Client: My target is a PqqD family protein: MKQTDGYLLRKVAEDYVLVPYGKRTEEVSQLITLSETAAFIYQCAGVADSLDDLVQMVCREYAADAAVVREDVCNVLTVLKTQGVLS
My starting nanobody, numbered sequentially along its chain, is: QVQLQESGGGLVQAGGSLRLTCALSERSSSIQIMGWFRQPPGKEREFVASLQLEDGNTHYTDSVKGRFTISRDNAENTLYLQMNSLKTEDTAVYYCAAIDLEGYSISDFKIYWGQGTQVTVSS

Predicted starting complex, target first:
Amino acid sequence: MKQTDGYLLRKVAEDYVLVPYGKRTEEVSQLITLSETAAFIYQCAGVADSLDDLVQMVCREYAADAAVVREDVCNVLTVLKTQGVLS
Amino acid sequence: QVQLQESGGGLVQAGGSLRLTCALSERSSSIQIMGWFRQPPGKEREFVASLQLEDGNTHYTDSVKGRFTISRDNAENTLYLQMNSLKTEDTAVYYCAAIDLEGYSISDFKIYWGQGTQVTVSS
């Protein structure tokens, strides 16, 4: 999985925002807000070797059951990909 | 309840074209994004294309850019995927998705999936 170039992840209050920069600013009209959990998944997706690896990273951070985590991770990845911030 | 139904799949020769259709049973004002995913044989479901309903912005996976076009007919609540220059690697079950977002926040969302339509590209 690969994060789309031209975004910076910034913490704003209790949430995170993907802020476009450079050429990306020509294509983006709205800031994308992520919960803390979605932001963590986004960050891990940039370095994970596989979906299984990503799920394990999330399980370690939140001490949660892998089956529940996998479903949540897959749903977040789906939304991130449709927003064009992940490929 | 929001329901999605795909159609237009089938068998086609490499280099050919198909047009997939996704009918949305009712439109909710909170549905912000619609898209197409596909699941090749023995592989996981993968992103193909998306359309932002409010401003018309589109995104495509690299392998389909220049060949596939996502569009919609707002009056009929219908999403299309025009697939040109088809390759054998495009063989998959294609799924329509509708994403209910509150604004552009990935904190509170719901994904509605269709049942899928088979596309088979022969050499």
How does it sit?

Consultant: CDR3 residues I99, I106, F109 and I111, with framework F37, F47 and W113, cover the target's helix from N75 to T82. Binder Y104 and I106 pair backbones with the target's strand at T33. In CDR2, S50, Q52 and D55 hydrogen-bond to the target's T82 backbone, Q83 and S29, respectively. All structures and binding changes here are computed, not measured.

Client: Each design modifies the best binder so far, the incumbent. Say whether S to P at position 105 with I to V at position 111 raises binding.

Consultant: It doesn't; it lowers predicted binding. The shorter V111 loses target V79, and binder Y104 loses its backbone bond to target T33. Proline may distort that pairing, though either replacement could be responsible.

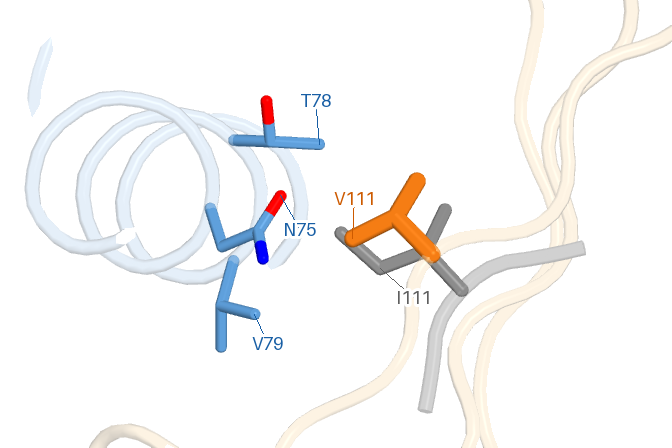
I to V at position 111, old side chain gray and new orange, with target N75, T78 and V79 in blue. The close-ups each come from a single predicted structure, whose polar contacts are dashed; the text goes by what most predictions agree on, which may be fewer bonds.

Client: Should I prioritize S to L at position 50 with L to H at position 101?

Consultant: No; predicted binding falls sharply. No reliable placement emerges, so contacts cannot explain it. Leucine does lack the hydroxyl that serine offers the target's T82 backbone.

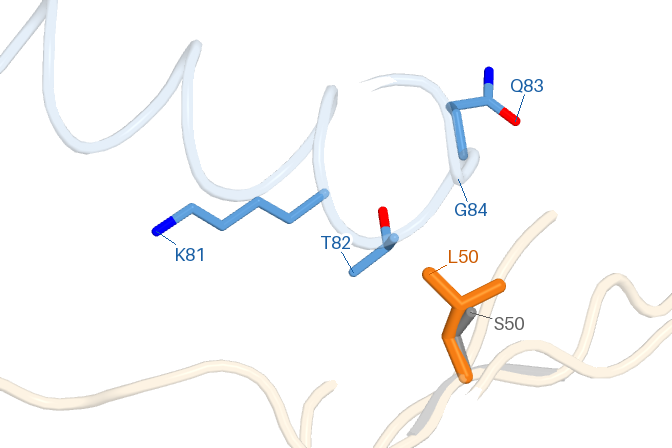
S to L at position 50, overlaid on the earlier pose, near target T82 and Q83.

Client: Is F to N at position 109 with I to W at position 111 deleterious?

Consultant: Yes, severely, in the prediction. Both original residues rest against target N75 and V79, and the new arrangement is uncertain. Asparagine may remove hydrophobic cover, while tryptophan may crowd the helix.

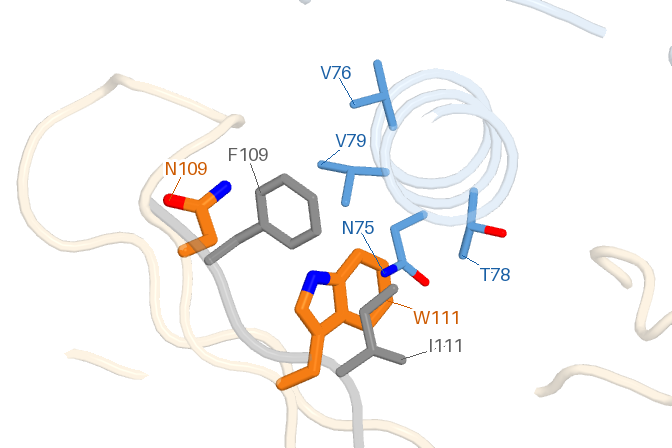
F to N at position 109 and I to W at position 111, with target N75, V76, T78 and V79.

Client: Classify the effect on binding of S to F at position 107 with I to L at position 111.

Consultant: Greatly decreased, as modelled. F107 only grazes target D72, and L111 keeps target T78 but loses N75 and V79. Both backbone bonds to target T33 disappear, suggesting a displaced loop.

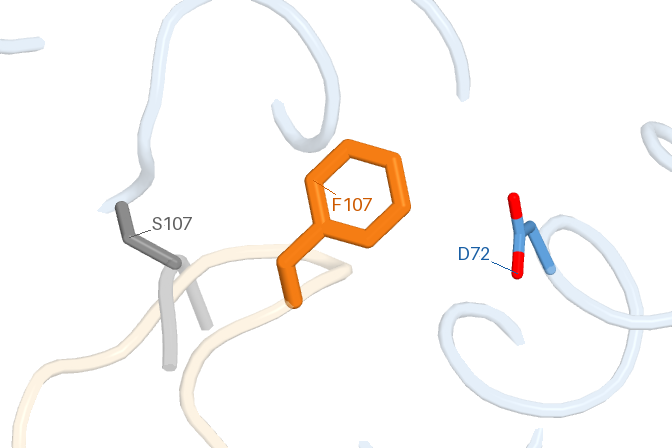
S to F at position 107 near target D72, with the old binder overlaid on the new pose.

Client: Could you check whether S to R at position 107 with F to D at position 109 makes a stronger partner than the incumbent?

Consultant: A weaker one is predicted. R107 gains a salt bridge to target D72, but D109 gives up the ring's helix packing. The binder shifts and loses both bonds to target T33, apparently too much for one ion pair to repay.

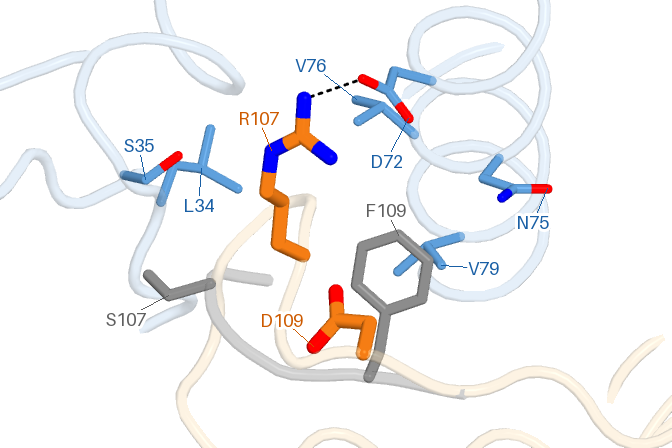
S to R at position 107 and F to D at position 109, with target D72, V76 and V79.

Client: Say whether Q to L at position 52 with N to R at position 57 raises binding.

Consultant: It does in the prediction, making this the incumbent. The longer R57 lies against target E27, which asparagine hardly reached, and their opposite charges may help. L52 gives up the hydrogen bond to target Q83, and binder Y104 loses its bond to target T33. Neither replacement can be credited alone.

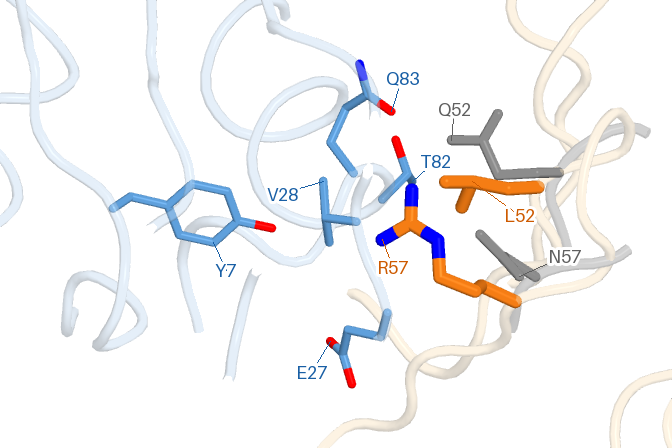
Q to L at position 52 and N to R at position 57, with target E27, T82 and Q83.

Client: Should I prioritize R to L at position 57 with S to Y at position 107?

Consultant: No particular reason; predicted binding is about unchanged, so the incumbent stays. L57 loses close contact with target E27, while Y107 trades a hydrogen bond to the target's S35 backbone for one to its D15. Loss and gain may cancel.

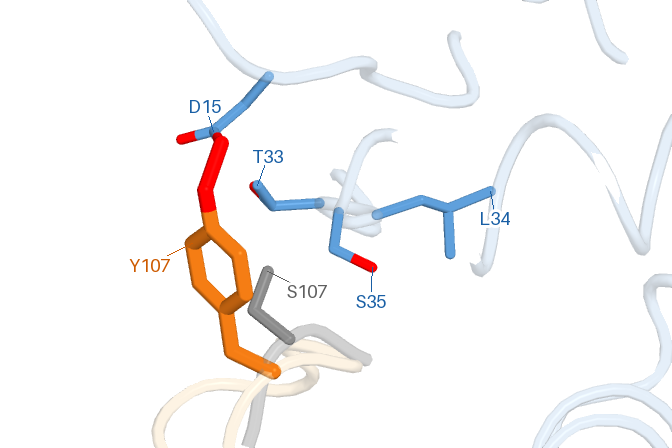
S to Y at position 107, with target D15 and S35.

Client: Is S to A at position 50 with S to N at position 107 deleterious?

Consultant: Yes, it is predicted to be. The new side chains still touch target T82 and S35, respectively, but both serine hydrogen bonds to the target's backbone vanish, a plausible cause.

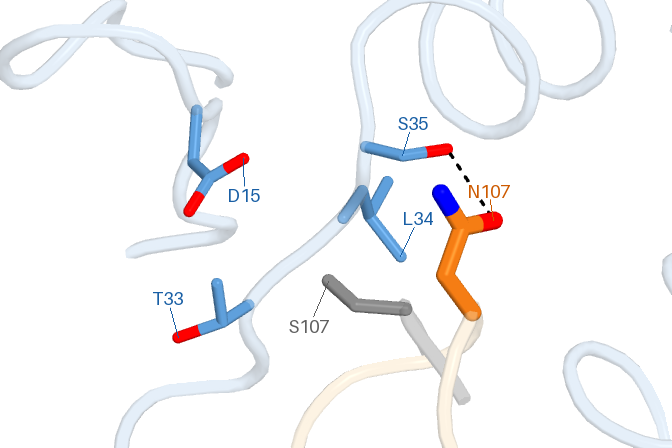
S to N at position 107, with target L34 and S35.

Client: Classify the effect of L to T at position 52 with S to T at position 107.

Consultant: Predicted binding is decreased. T52 loses leucine's light touch on target T82 and Q83. T107 meets target L34 and S35 without serine's hydrogen bond, so keeping a hydroxyl need not preserve its interaction.

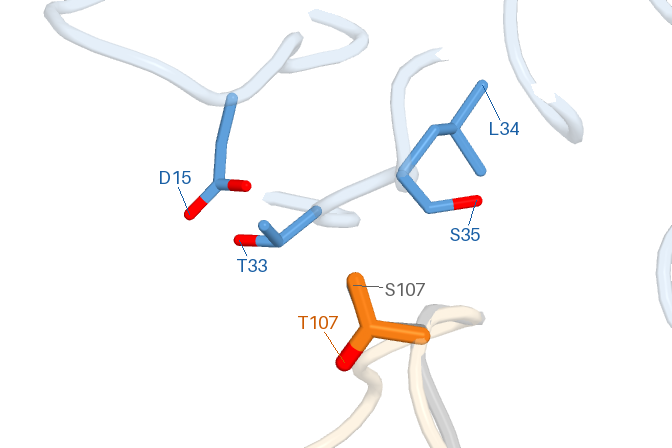
S to T at position 107, with target L34 and S35.

Client: Does L to F at position 101 with S to G at position 105 give the target a stronger partner?

Consultant: No, a roughly equivalent one is expected, and the incumbent stays. F101 covers target V79 as leucine does, and position 105 still only brushes target T33. Elsewhere, a little packing is gained and a little lost.

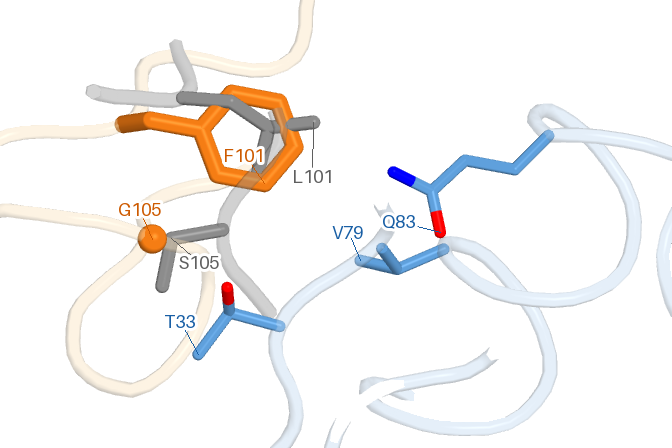
L to F at position 101 and S to G at position 105, with target T33, V79 and Q83.

Client: Say whether S to I at position 107 with F to H at position 109 raises binding.

Consultant: It doesn't; computed binding drops steeply. I107 cannot make serine's bond to target S35, the more polar H109 loses target V76, and binder I106 unpairs from target T33. The hold on both strand and helix appears to loosen.

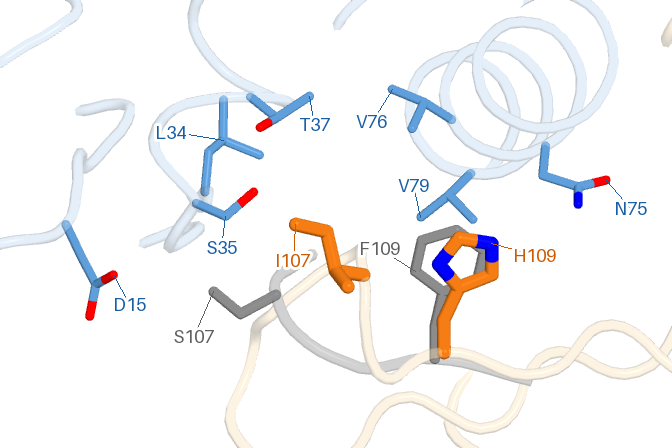
S to I at position 107 and F to H at position 109, with target S35, N75, V76 and V79.

Client: Should I prioritize I to D at position 33 with I to V at position 106?

Consultant: Yes; predicted binding rises, and this becomes the incumbent. Binder D33 turns simple packing against target Q83 into a hydrogen bond. V106 keeps its backbone pairing and hydrophobic seat, exchanging target I32 for A38. Binder D55 and R57 also gain hydrogen bonds, so the benefit may be distributed.

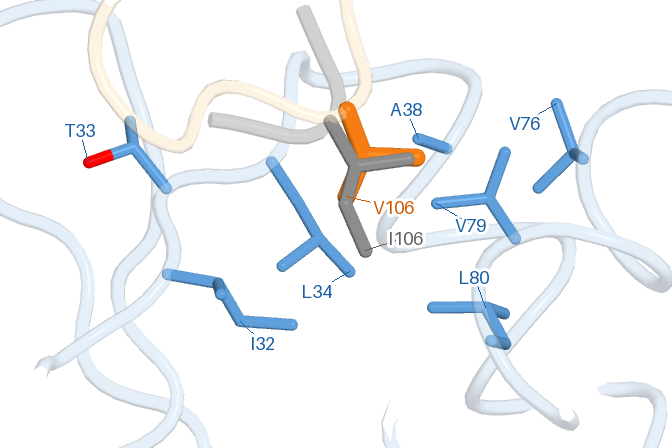
I to V at position 106, with target I32, L34, A38, V79 and L80.

Client: Is H to S at position 59 with V to Q at position 106 deleterious?

Consultant: Yes, strongly so, as modelled. S59 scarcely reaches target G84, where histidine rested. Q106 loses the backbone bond and all of valine's packing, probably because an amide suits that hydrophobic pocket poorly.

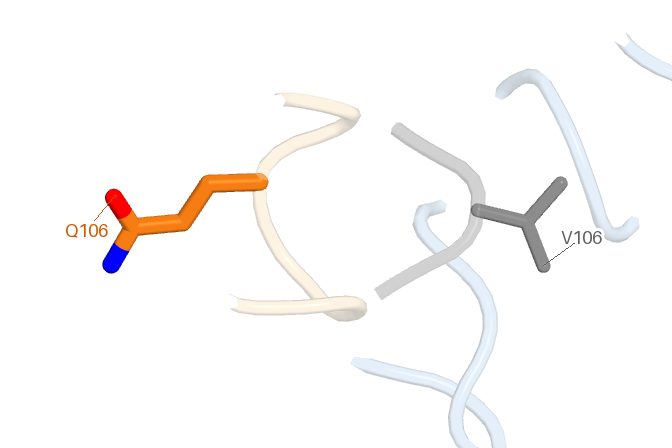
V to Q at position 106, with the old binder overlaid on the new pose and no target residue near enough to draw.

Client: Classify the effect of R to Y at position 57 with V to S at position 106.

Consultant: A large decrease is predicted. Y57 keeps arginine's packing but loses its bond to the target's E27 backbone. S106 still pairs with target T33 yet leaves the pocket unfilled, suggesting that pairing alone is insufficient.

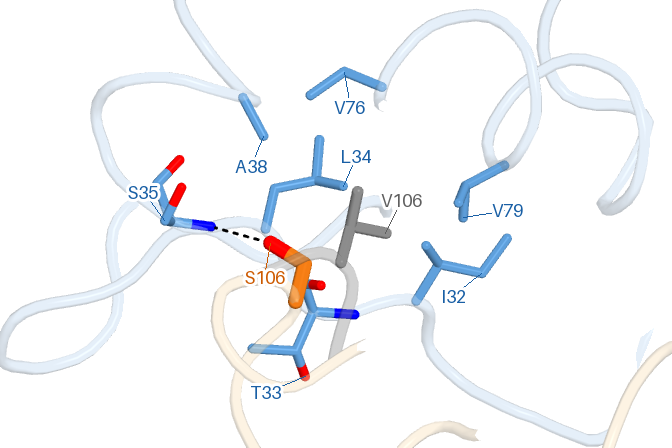
V to S at position 106, with target T33, L34, A38 and V79.

Client: Could you check whether Q to K at position 32 with L to M at position 101 makes a stronger partner?

Consultant: A stronger one is predicted, and it becomes the incumbent. Flexible M101 settles against target V79 and Q83, which leucine only skims in the preceding incumbent. Binder position 32 has no lasting contact before or after, so methionine seems the likelier contributor, though it is not isolated.

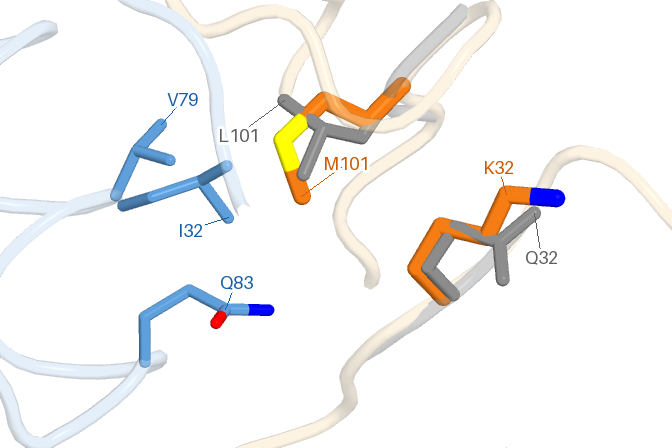
Q to K at position 32 and L to M at position 101, with target I32, V79 and Q83.

Client: Say whether S to A at position 50 with S to Y at position 107 raises binding.

Consultant: It doesn't; it lowers predicted binding. Y107 again bonds to target D15, but A50 loses the bond to the target's T82 backbone. Both designs containing A50 fare worse, which implicates alanine without proving it.

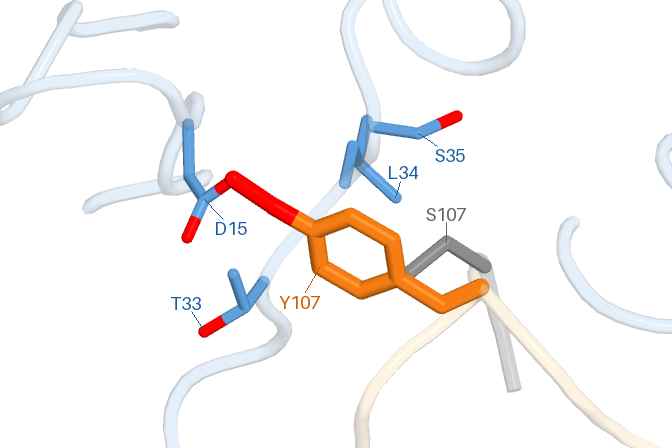
S to Y at position 107, with target D15 and S35.

Client: Should I prioritize S to T at position 50 with Y to L at position 104?

Consultant: No; expected binding falls sharply. Both positions keep their contacts, T50 with target T82 and L104 with target Q30, I32 and T33. Changes elsewhere are mixed, so the contacts leave this drop unexplained.

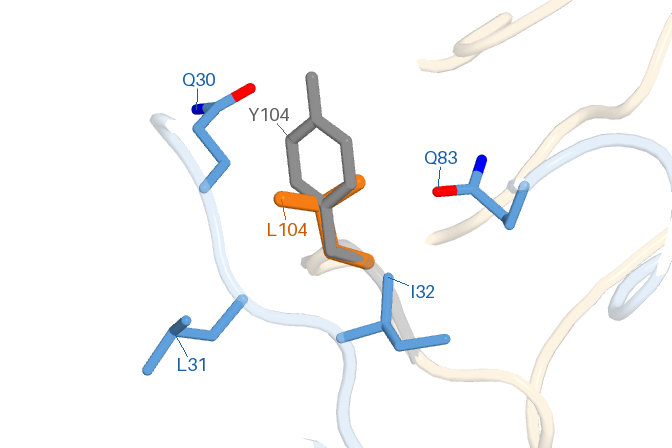
Y to L at position 104, with target Q30 and I32.

Client: Which design is best overall?

Consultant: The last incumbent: QVQLQESGGGLVQAGGSLRLTCALSERSSSIKDMGWFRQPPGKEREFVASLLLEDGRTHYTDSVKGRFTISRDNAENTLYLQMNSLKTEDTAVYYCAAIDMEGYSVSDFKIYWGQGTQVTVSS
It carries K32, D33, L52, R57, M101 and V106, and is predicted to bind far better than the start, with a confidently modelled interface.

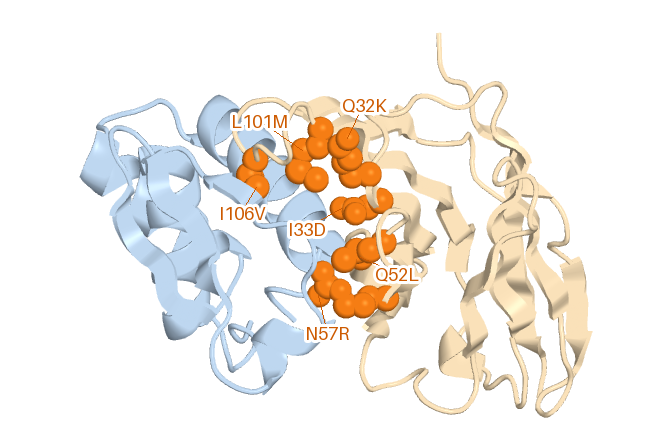
The final complex, target pale blue and binder pale orange, with side chains differing from the start as orange spheres.

Client: What does this target want from a binder?

Consultant: The predictions favor hydrophobic cover around target V79, supplied by binder I99, M101, V106, F109 and I111, with binder Y104 and V106 pairing backbones with target T33. Around that core they favor serine at position 50 for the target's T82 backbone, aspartate at 33 for its Q83, and arginine at 57 for its E27, alongside leucine at 52.

They argue against polar side chains at binder positions 106 and 109, proline at 105, and replacing S50, Y104 or I111. No design replacing binder S107 improves predicted binding. Because the replacements come in pairs, each single-position preference remains an inference.